Stepwise editing of an antibody Fv against an archaeal sulfur carrier protein

The target was the molybdopterin synthase sulfur carrier subunit from Archaea.

Target sequence: MKITVKFFSEHRKVIGKEKIEMNISRDTKISDVLNILTEEYPELDKLRRSTLVSLNHEYTEMNKILKENDELAFFPPVGGG

Starting Fv, numbered sequentially along each chain: VH: EVQLQESGAELMKPGASVKISCKATGYPFTKKDMEWIKQRPGHSLEWIGEIDPDDDDPYYNEKVKGKVTFTADASSNTAYMQLSSLTSEDSAVYYCAREQVFGQYWGQGTTLTVSS VL: DIELTQSPATLSVTPGDSVSLSCRASQSIDFKLHWYQQKSHESPRLLIKYMFVFMSGIPSRFSGSGSGTDFTLSINSVETEDFGVYFCQQSAEKPQTFGGGTKLDIK

Predicted structure:
């Protein structure tokens, strides 16, 4: 299944892109995606404690299961952000 | 287009040395490690090791220490693997491969035959 | 070194059958398990990276599952182009290692 992953602020700087597309298996969690991205981009590990996530423009938890065409975003805490 | 082009097949005698090349085209040679994989006929794949072409910094599987030497030439976008003191155990197809973000490229393989 | 044990060694099926190929690690490798396909006289082809990420152009009939030490590659409704040898690989620690392979043959 296909998802889009967007990156903001420090996460965007580490990835070097505003977004990527991933083709992932069913029942994949948001935390799985973050763990896989951290293997590909080890500098993300330094941001782990401050990483927030949104799913389809809504704040959510790392344990949510992704669905076809979901839009996932990773970003740091910013004032009221 | 990204390609990894390996040097041609080699027929060698026991005790000789051989140098296999892997040229990268359509992609910057630096930035990612080049990996080397061995496959003997009828056997699985064996990871030999890798080299960081930016630092010329090899890492070898302990099982091949002393047998294999990796080098890289950034000016020609080419990685090299030299095998020394050849025996029949070295007869195999040797692949170079390069990691991409969620991807991988493989050379076509170099067949090495060591025969009396 | 982490040993990967694949089973069965050979699997003979008719096109349209569904199959599962097993890979077991000698210690936990978390999600760092990858699947390859190799056809006669060709370089290996990466199918699935990190158990969950499909490479471009891989048909939806392929799926990966498992965790820790037990991993499965499933093919739903095998097609003639799927016959070949399948390898698993771990990247959790160096030296990286491959399983012994499962040959998927036409019956």
């Amino acid at each position: 299944m296909k998802i889009t992953v967007k990156f903001f602020s420090e996460h965007r700087k580490v990835i070097g892109k505003e977004k990527i597309e991933m083709n992932i298996s069913r029942d994949t969690k948001i935390s799985d995606v973050l763990n896989i991205l951290t293997e590909e981009y080890p500098e993300l590990d330094k941001l782990r404690r401050s990483t927030l996530v949104s799913l389809n423009h809504e704040y959510t938890e790392m344990n949510k299961i992704l669905k076809e065409n979901d839009e996932l975003a990773f970003f740091p805490p910013v004032g009221g952000g | 287009e990204v390609q990894l082009q390996e040097s041609g097949a080699e027929l060698m005698k026991p005790g000789a040395s051989v140098k296999i090349s892997c040229k990268a085209t359509g992609y910057p040679f630096t930035k990612k490690d080049m990996e080397w994989i061995k496959q003997r006929p009828g056997h699985s794949l064996e990871w030999i090791g890798e080299i960081d072409p930016d630092d010329d910094d090899p890492y070898y599987n302990e099982k091949v220490k002393g047998k294999v030497t990796f080098t890289a030439d950034a000016s020609s976008n080419t990685a090299y693997m030299q095998l020394s003191s050849l025996t029949s155990e070295d007869s195999a197809v040797y692949y170079c491969a390069r990691e991409q973000v969620f991807g991988q490229y493989w050379g076509q393989g170099t067949t090495l035959t060591v025969s009396s | 070194d982490i040993e990967l044990t694949q089973s069965p060694a050979t699997l003979s099926v008719t096109p349209g059958d569904s199959v599962s190929l097993s890979c077991r690690a000698s210690q936990s490798i978390d999600f760092k398990l990858h699947w390859y396909q190799q056809k006669s006289h060709e370089s290996p082809r990466l199918l699935i990276k990190y158990m969950f990420v499909f490479m471009s152009g891989i048909p939806s009939r392929f799926s990966g599952s498992g965790s820790g030490t037990d991993f499965t590659l499933s093919i739903n409704s095998v097609e003639t182009e799927d016959f070949g040898v399948y390898f698993c690989q771990q990247s959790a620690e160096k030296p990286q290692t491959f399983g012994g392979g499962t040959k998927l043959d036409i019956k």

All structures and binding changes described here were predicted by a computational model, and none was observed experimentally.

The first trial changed F to L at position 31 and V to Q at position 53, both in VL, and was predicted to destabilize the complex severely. VL F31 had rested against target N35, I36 and E39, and VL V53 against target I36. The variant could not be placed reliably. Poorer nonpolar cover of I36 was a possible cause, but the edits could not be judged separately.

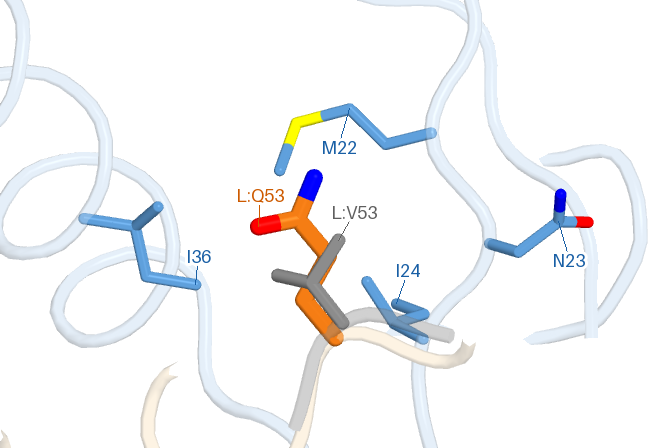
V to Q at VL position 53, with the old side chain gray, the new one orange and target M22, N23, I24 and I36 blue. In every panel, a dashed line is a polar contact in that particular model; the text counts only contacts that most of the models share.

Changing F to M at position 54 of VL left predicted stability about the same, and the edit was not kept. The backbone hydrogen bond and packing with target N23 persisted, while packing against target I24 and S25 disappeared. The broader reach of the ring therefore seemed dispensable.

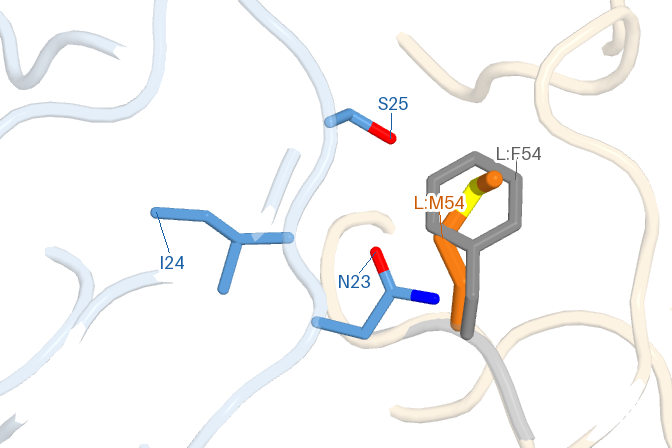
F to M at VL position 54, with target N23, I24 and S25.

An edit of V to Q at position 101 of VH was predicted to be neutral and was set aside. Valine had packed against target Y41, whereas glutamine formed a hydrogen bond to target K17. The polar contact may have roughly compensated for the lost nonpolar one.

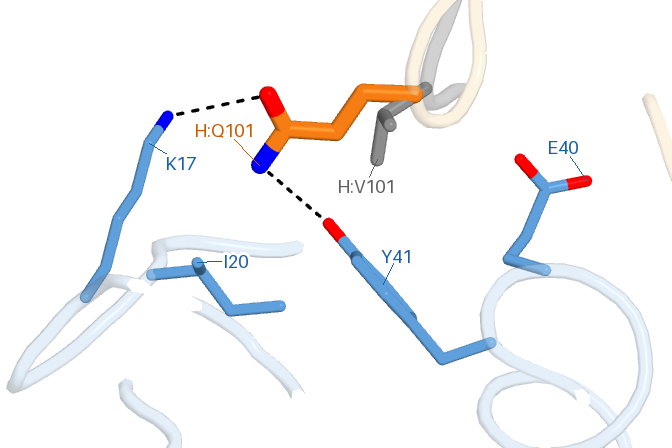
V to Q at VH position 101, with target K17, I20, E40 and Y41.

With Y to N at position 50 of VL, the complex was predicted to be strongly destabilized. The tyrosine had lain against target I36, E39 and E40 and hydrogen-bonded to E40. No dependable arrangement emerged for the variant. Asparagine can also donate hydrogen bonds, but it was probably too short to reproduce these interactions.

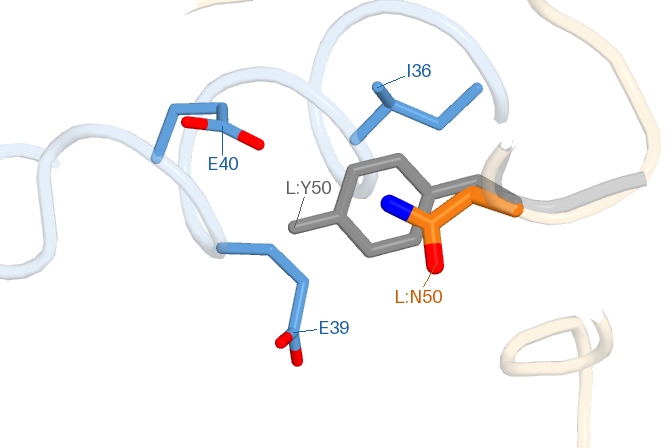
Y to N at VL position 50, with target I36, E39 and E40.

The next trial combined F to L at position 102 of VH with V to Y at position 53 of VL. The pair was predicted to stabilize the complex and entered the working design. VH L102 retained packing against target M22 and E40 and the backbone hydrogen bond to E40, but gave up target I36 and L37. VL position 53 shifted from target I36 to M22, whose flexible thioether suits aromatic neighbors, and VL F52 gained contact with target T28. Neither edit could be credited alone.

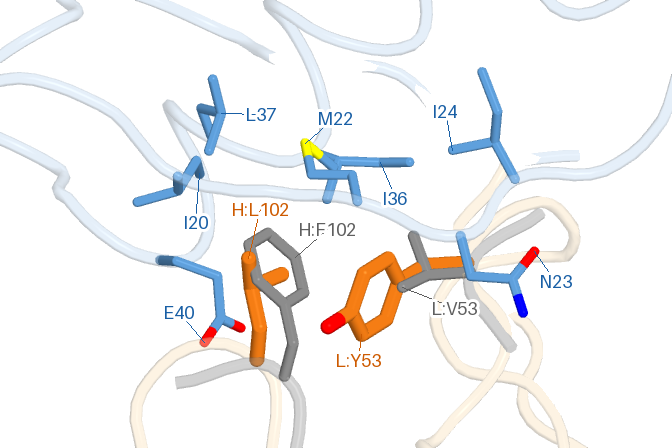
F to L at VH position 102 and V to Y at VL position 53, with target residues including M22, I36, L37 and E40.

Together, V to Q at position 101 of VH and Y to T at position 50 of VL were predicted to destabilize the complex greatly. VH Q101 exchanged packing against target Y41 for a backbone hydrogen bond to target E40. VL T50 reached only target I36, losing E39 and E40. Neighboring residues gained some contacts, but VL F31 separated from target I36 and E39. The earlier single edits made loss of the tyrosine the likelier cause.

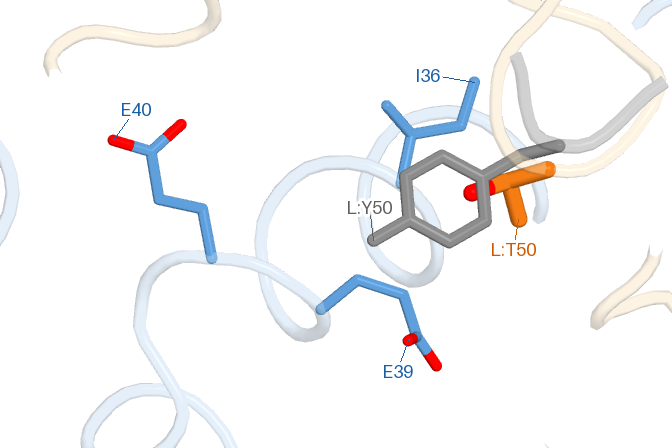
Y to T at VL position 50, with target I36, E39 and E40.

Tried alone on the updated working design, V to Q at position 101 of VH made no appreciable difference to predicted stability and was not adopted. The glutamine only grazed target K17, E40 and Y41, and VH E99 came near the similarly charged target E40. Valine's packing against Y41 again appeared expendable, further implicating VL T50 in the preceding trial.

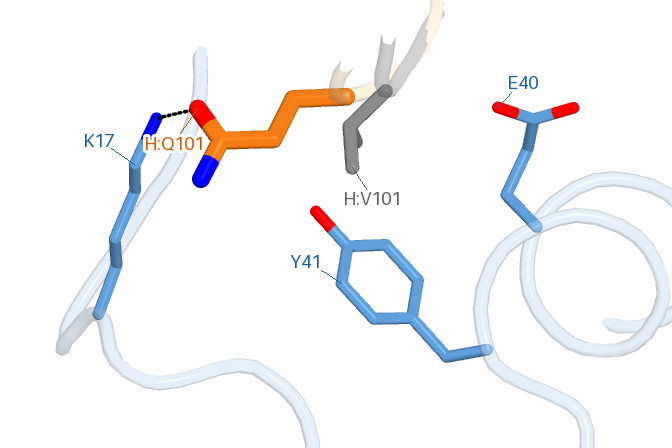
V to Q at VH position 101, with target K17, E40 and Y41.

In VH, K to H at position 32 and V to L at position 101 produced a large predicted destabilization. VH K32 had hydrogen-bonded to the backbone of target E40, but histidine made no lasting contact. VH L101 took up packing and a backbone hydrogen bond with E40, while VH L102 lost both, and VL F52 left target T28. Disturbance around E40 may have been responsible, although neither edit was isolated.

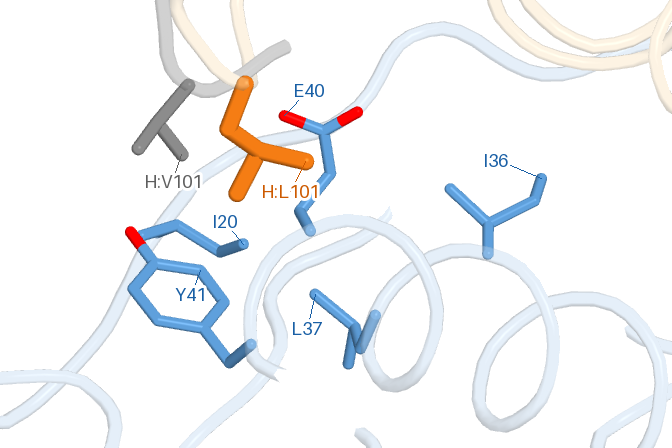
V to L at VH position 101, with target I20, I36, L37, E40 and Y41.

The edit F to Y at position 31 of VL was predicted to destabilize the complex. Tyrosine still packed against target N35 and E39 and added a hydrogen bond to E39, but no longer met target I36. The new bond, which would have to compete with water, apparently did not repay the lost hydrophobic contact.

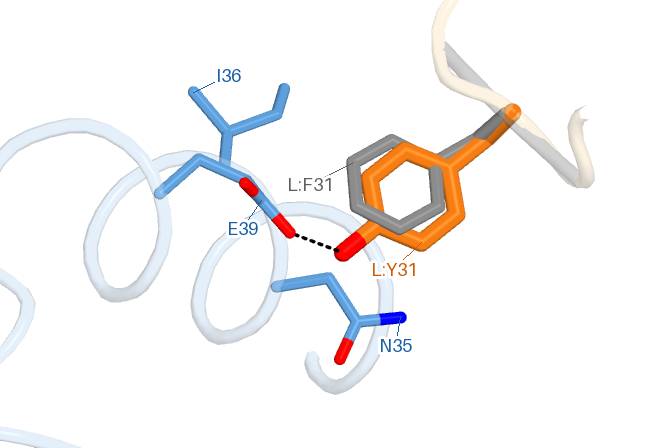
F to Y at VL position 31, with target N35, I36 and E39.

Changing F to L at position 52 of VL was predicted to stabilize the complex, and the edit was carried forward. Leucine preserved the backbone hydrogen bond with target S25 and packing against target D32, while contacts with target T28 and I36 lapsed. A smaller side chain may have fitted more easily, but the contacts alone did not explain the gain.

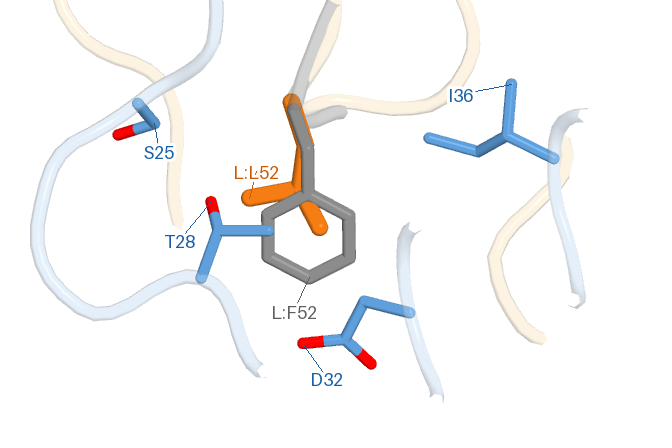
F to L at VL position 52, with target S25, T28, D32 and I36.

For Y to F at position 50 of VL, the prediction was a sharply destabilized complex. The ring still lay against target I36, E39 and E40, and VL L52 gained contact with I36, but the hydrogen bond to E40 was gone. Because the edit removed only a hydroxyl, it suggested that this bond mattered greatly and that aromatic packing was insufficient.

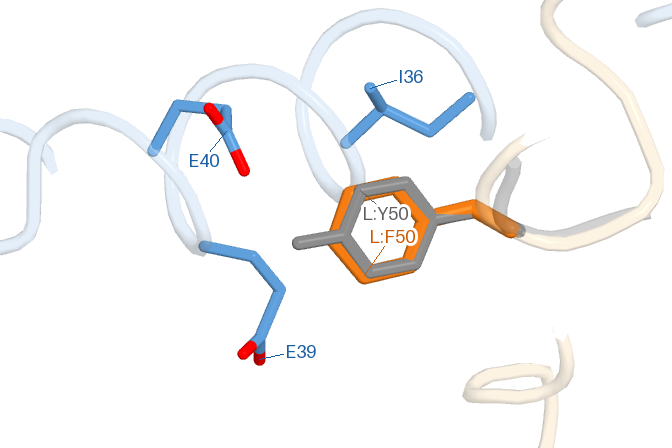
Y to F at VL position 50, with target I36, E39 and E40.

A trial pairing Y to W at position 50 with Y to S at position 53, both in VL, was predicted to destabilize the complex severely. It removed the tyrosine that hydrogen-bonded to target E40 and the one that packed against target M22. The variant's placement was too uncertain to assign new contacts.

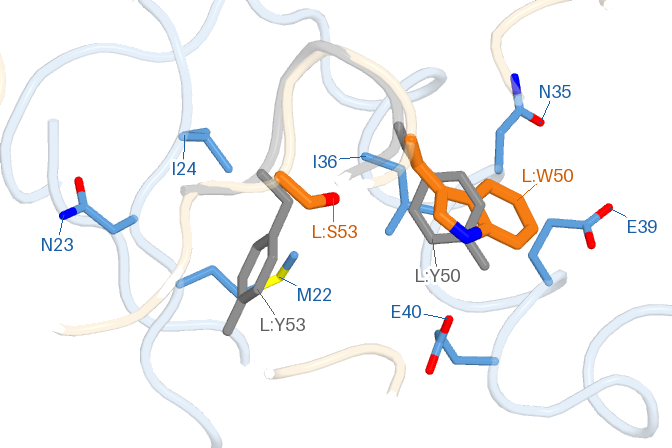
Y to W at VL position 50 and Y to S at VL position 53, overlaid on the earlier design's pose, with target residues including M22, I36, E39 and E40.

On its own, Y to W at position 50 of VL gave a large predicted destabilization, again without a trustworthy structure. Tryptophan was thus sufficient for a major loss. Its bulkier ring holds its hydrogen-bond donor in a different place and probably could not engage target E40 as tyrosine had.

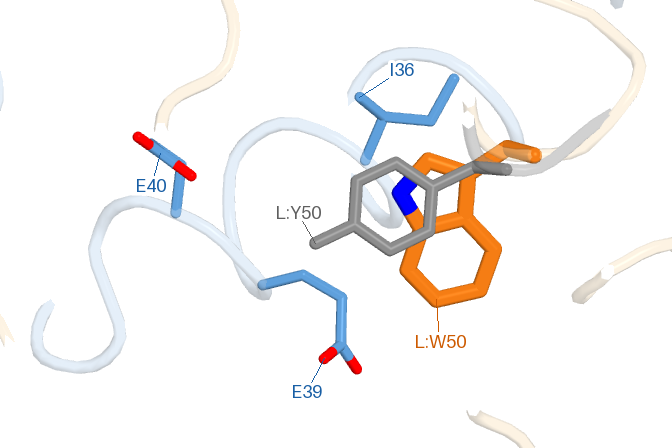
Y to W at VL position 50, with target I36, E39 and E40.

After Y to L at position 53 of VL, predicted stability was essentially unchanged, and the working design kept tyrosine. Leucine likewise packed against target M22, suggesting that this contact did not require a ring. Elsewhere, VL L52 reached target I36, and VH E99 approached the like charge of target E40.

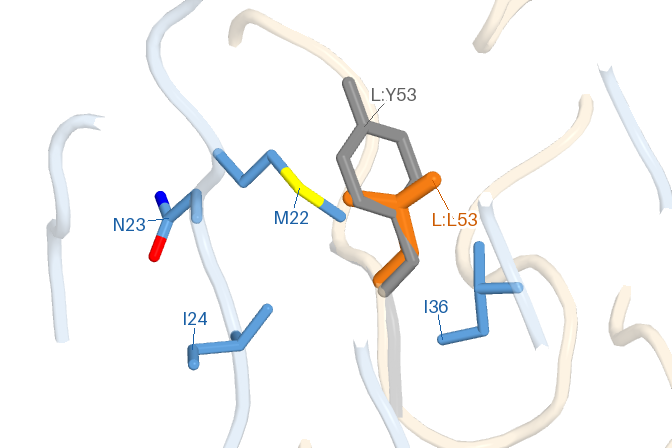
Y to L at VL position 53, with target M22, N23, I24 and I36.

Combining Q to H at position 100 of VH with F to R at position 31 of VL was predicted to destabilize the complex strongly. VH Q100 had only brushed target E40, and histidine found no steady partner. VL R31 formed a salt bridge with target D32 in place of packing against target N35 and E39, while VH E99 again neared E40. The lost packing may have outweighed the salt bridge, though the VH edit could also have contributed.

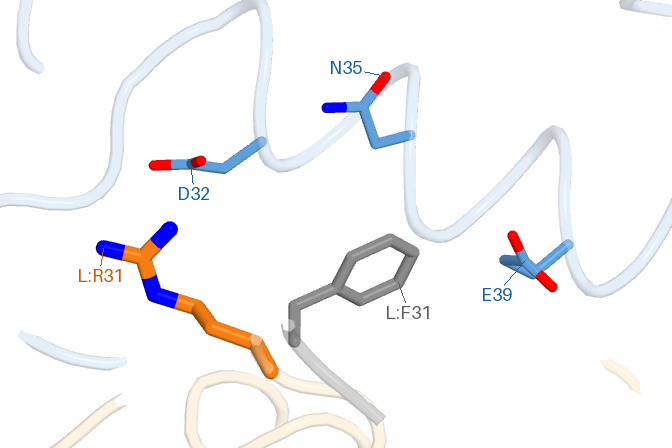
F to R at VL position 31, with target D32, N35 and E39.

When VL received K to Q at position 49 and F to N at position 54, the complex was predicted to be greatly destabilized and could not be modelled with confidence. VL K49, a framework residue, had formed a salt bridge with target E40, and VL F54 had packed along target N23, I24 and S25. Loss of the charge, the nonpolar surface or both could have explained the result.

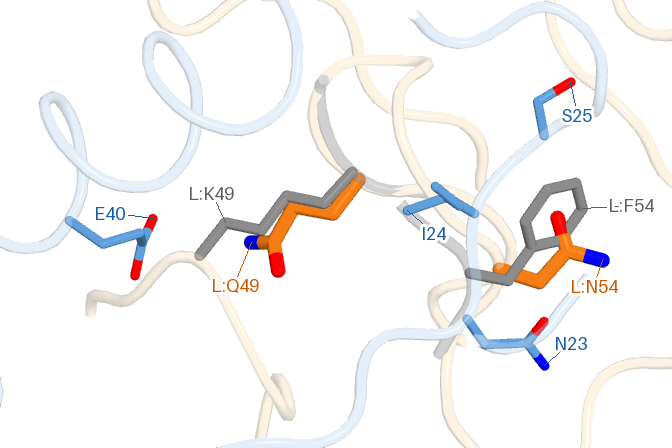
K to Q at VL position 49 and F to N at VL position 54, overlaid on the earlier design's pose, with target N23, I24, S25 and E40.

An edit of F to I at position 54 of VL was predicted to stabilize the complex and was retained. Isoleucine kept the backbone hydrogen bond with target N23 and packing against N23 and I24, but released target S25. VL L52 then gained a further hydrogen bond to S25 and packed against target S25 and T28. Beta-branched residues favor extended backbones, so isoleucine may have helped this loop settle along the target strand.

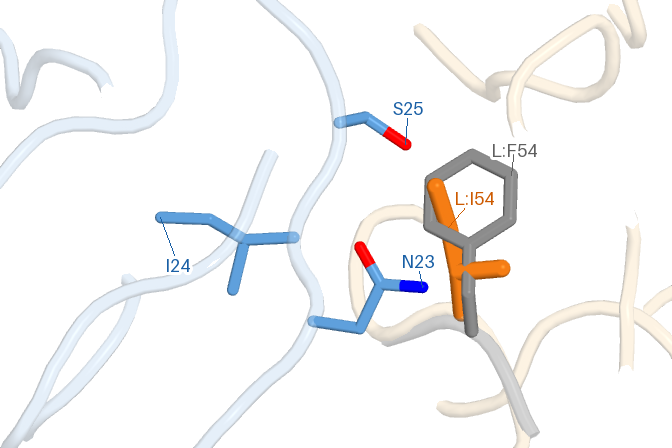
F to I at VL position 54, with target N23, I24 and S25.

The best design overall carried VH L102 and VL L52, Y53 and I54, which together were predicted to stabilize the complex greatly relative to the start.

Final sequence: VH: EVQLQESGAELMKPGASVKISCKATGYPFTKKDMEWIKQRPGHSLEWIGEIDPDDDDPYYNEKVKGKVTFTADASSNTAYMQLSSLTSEDSAVYYCAREQVLGQYWGQGTTLTVSS VL: DIELTQSPATLSVTPGDSVSLSCRASQSIDFKLHWYQQKSHESPRLLIKYMLYIMSGIPSRFSGSGSGTDFTLSINSVETEDFGVYFCQQSAEKPQTFGGGTKLDIK

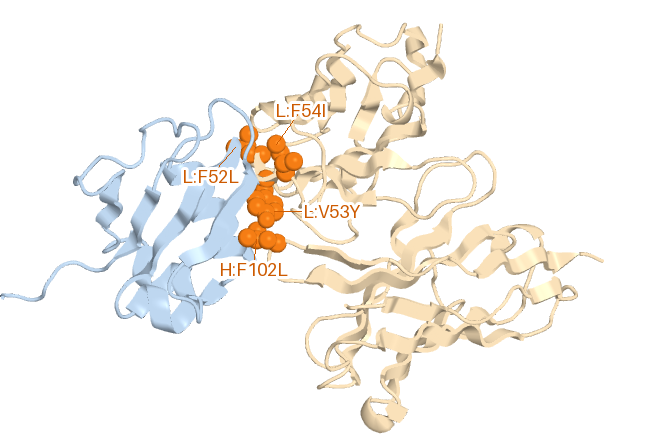
The whole final complex, with the target pale blue, the binder pale orange and side chains that differ from the start as orange spheres.

The predictions favored a binder that met the target's acidic helix with polar partners and close packing. Tyrosine at VL position 50 was the clearest requirement, with N, T, F and W all disfavored. Target E40 also received a salt bridge from VL K49 and a backbone hydrogen bond from VH L102, while VL K32 paired with target E39, although these interactions were not tested individually. Phenylalanine at VL position 31 covered target N35, I36 and E39.

Along the target strand and adjoining loop, the predictions favored backbone pairing with N23 and S25, supported by isoleucine at VL position 54 and leucine at VL position 52. Either tyrosine or leucine at VL position 53 served against target M22, and VH position 101 accepted valine or glutamine. The predictions argued against removing the polar partners of target E40 or trading the packing of VL F31 for a new hydrogen bond or salt bridge.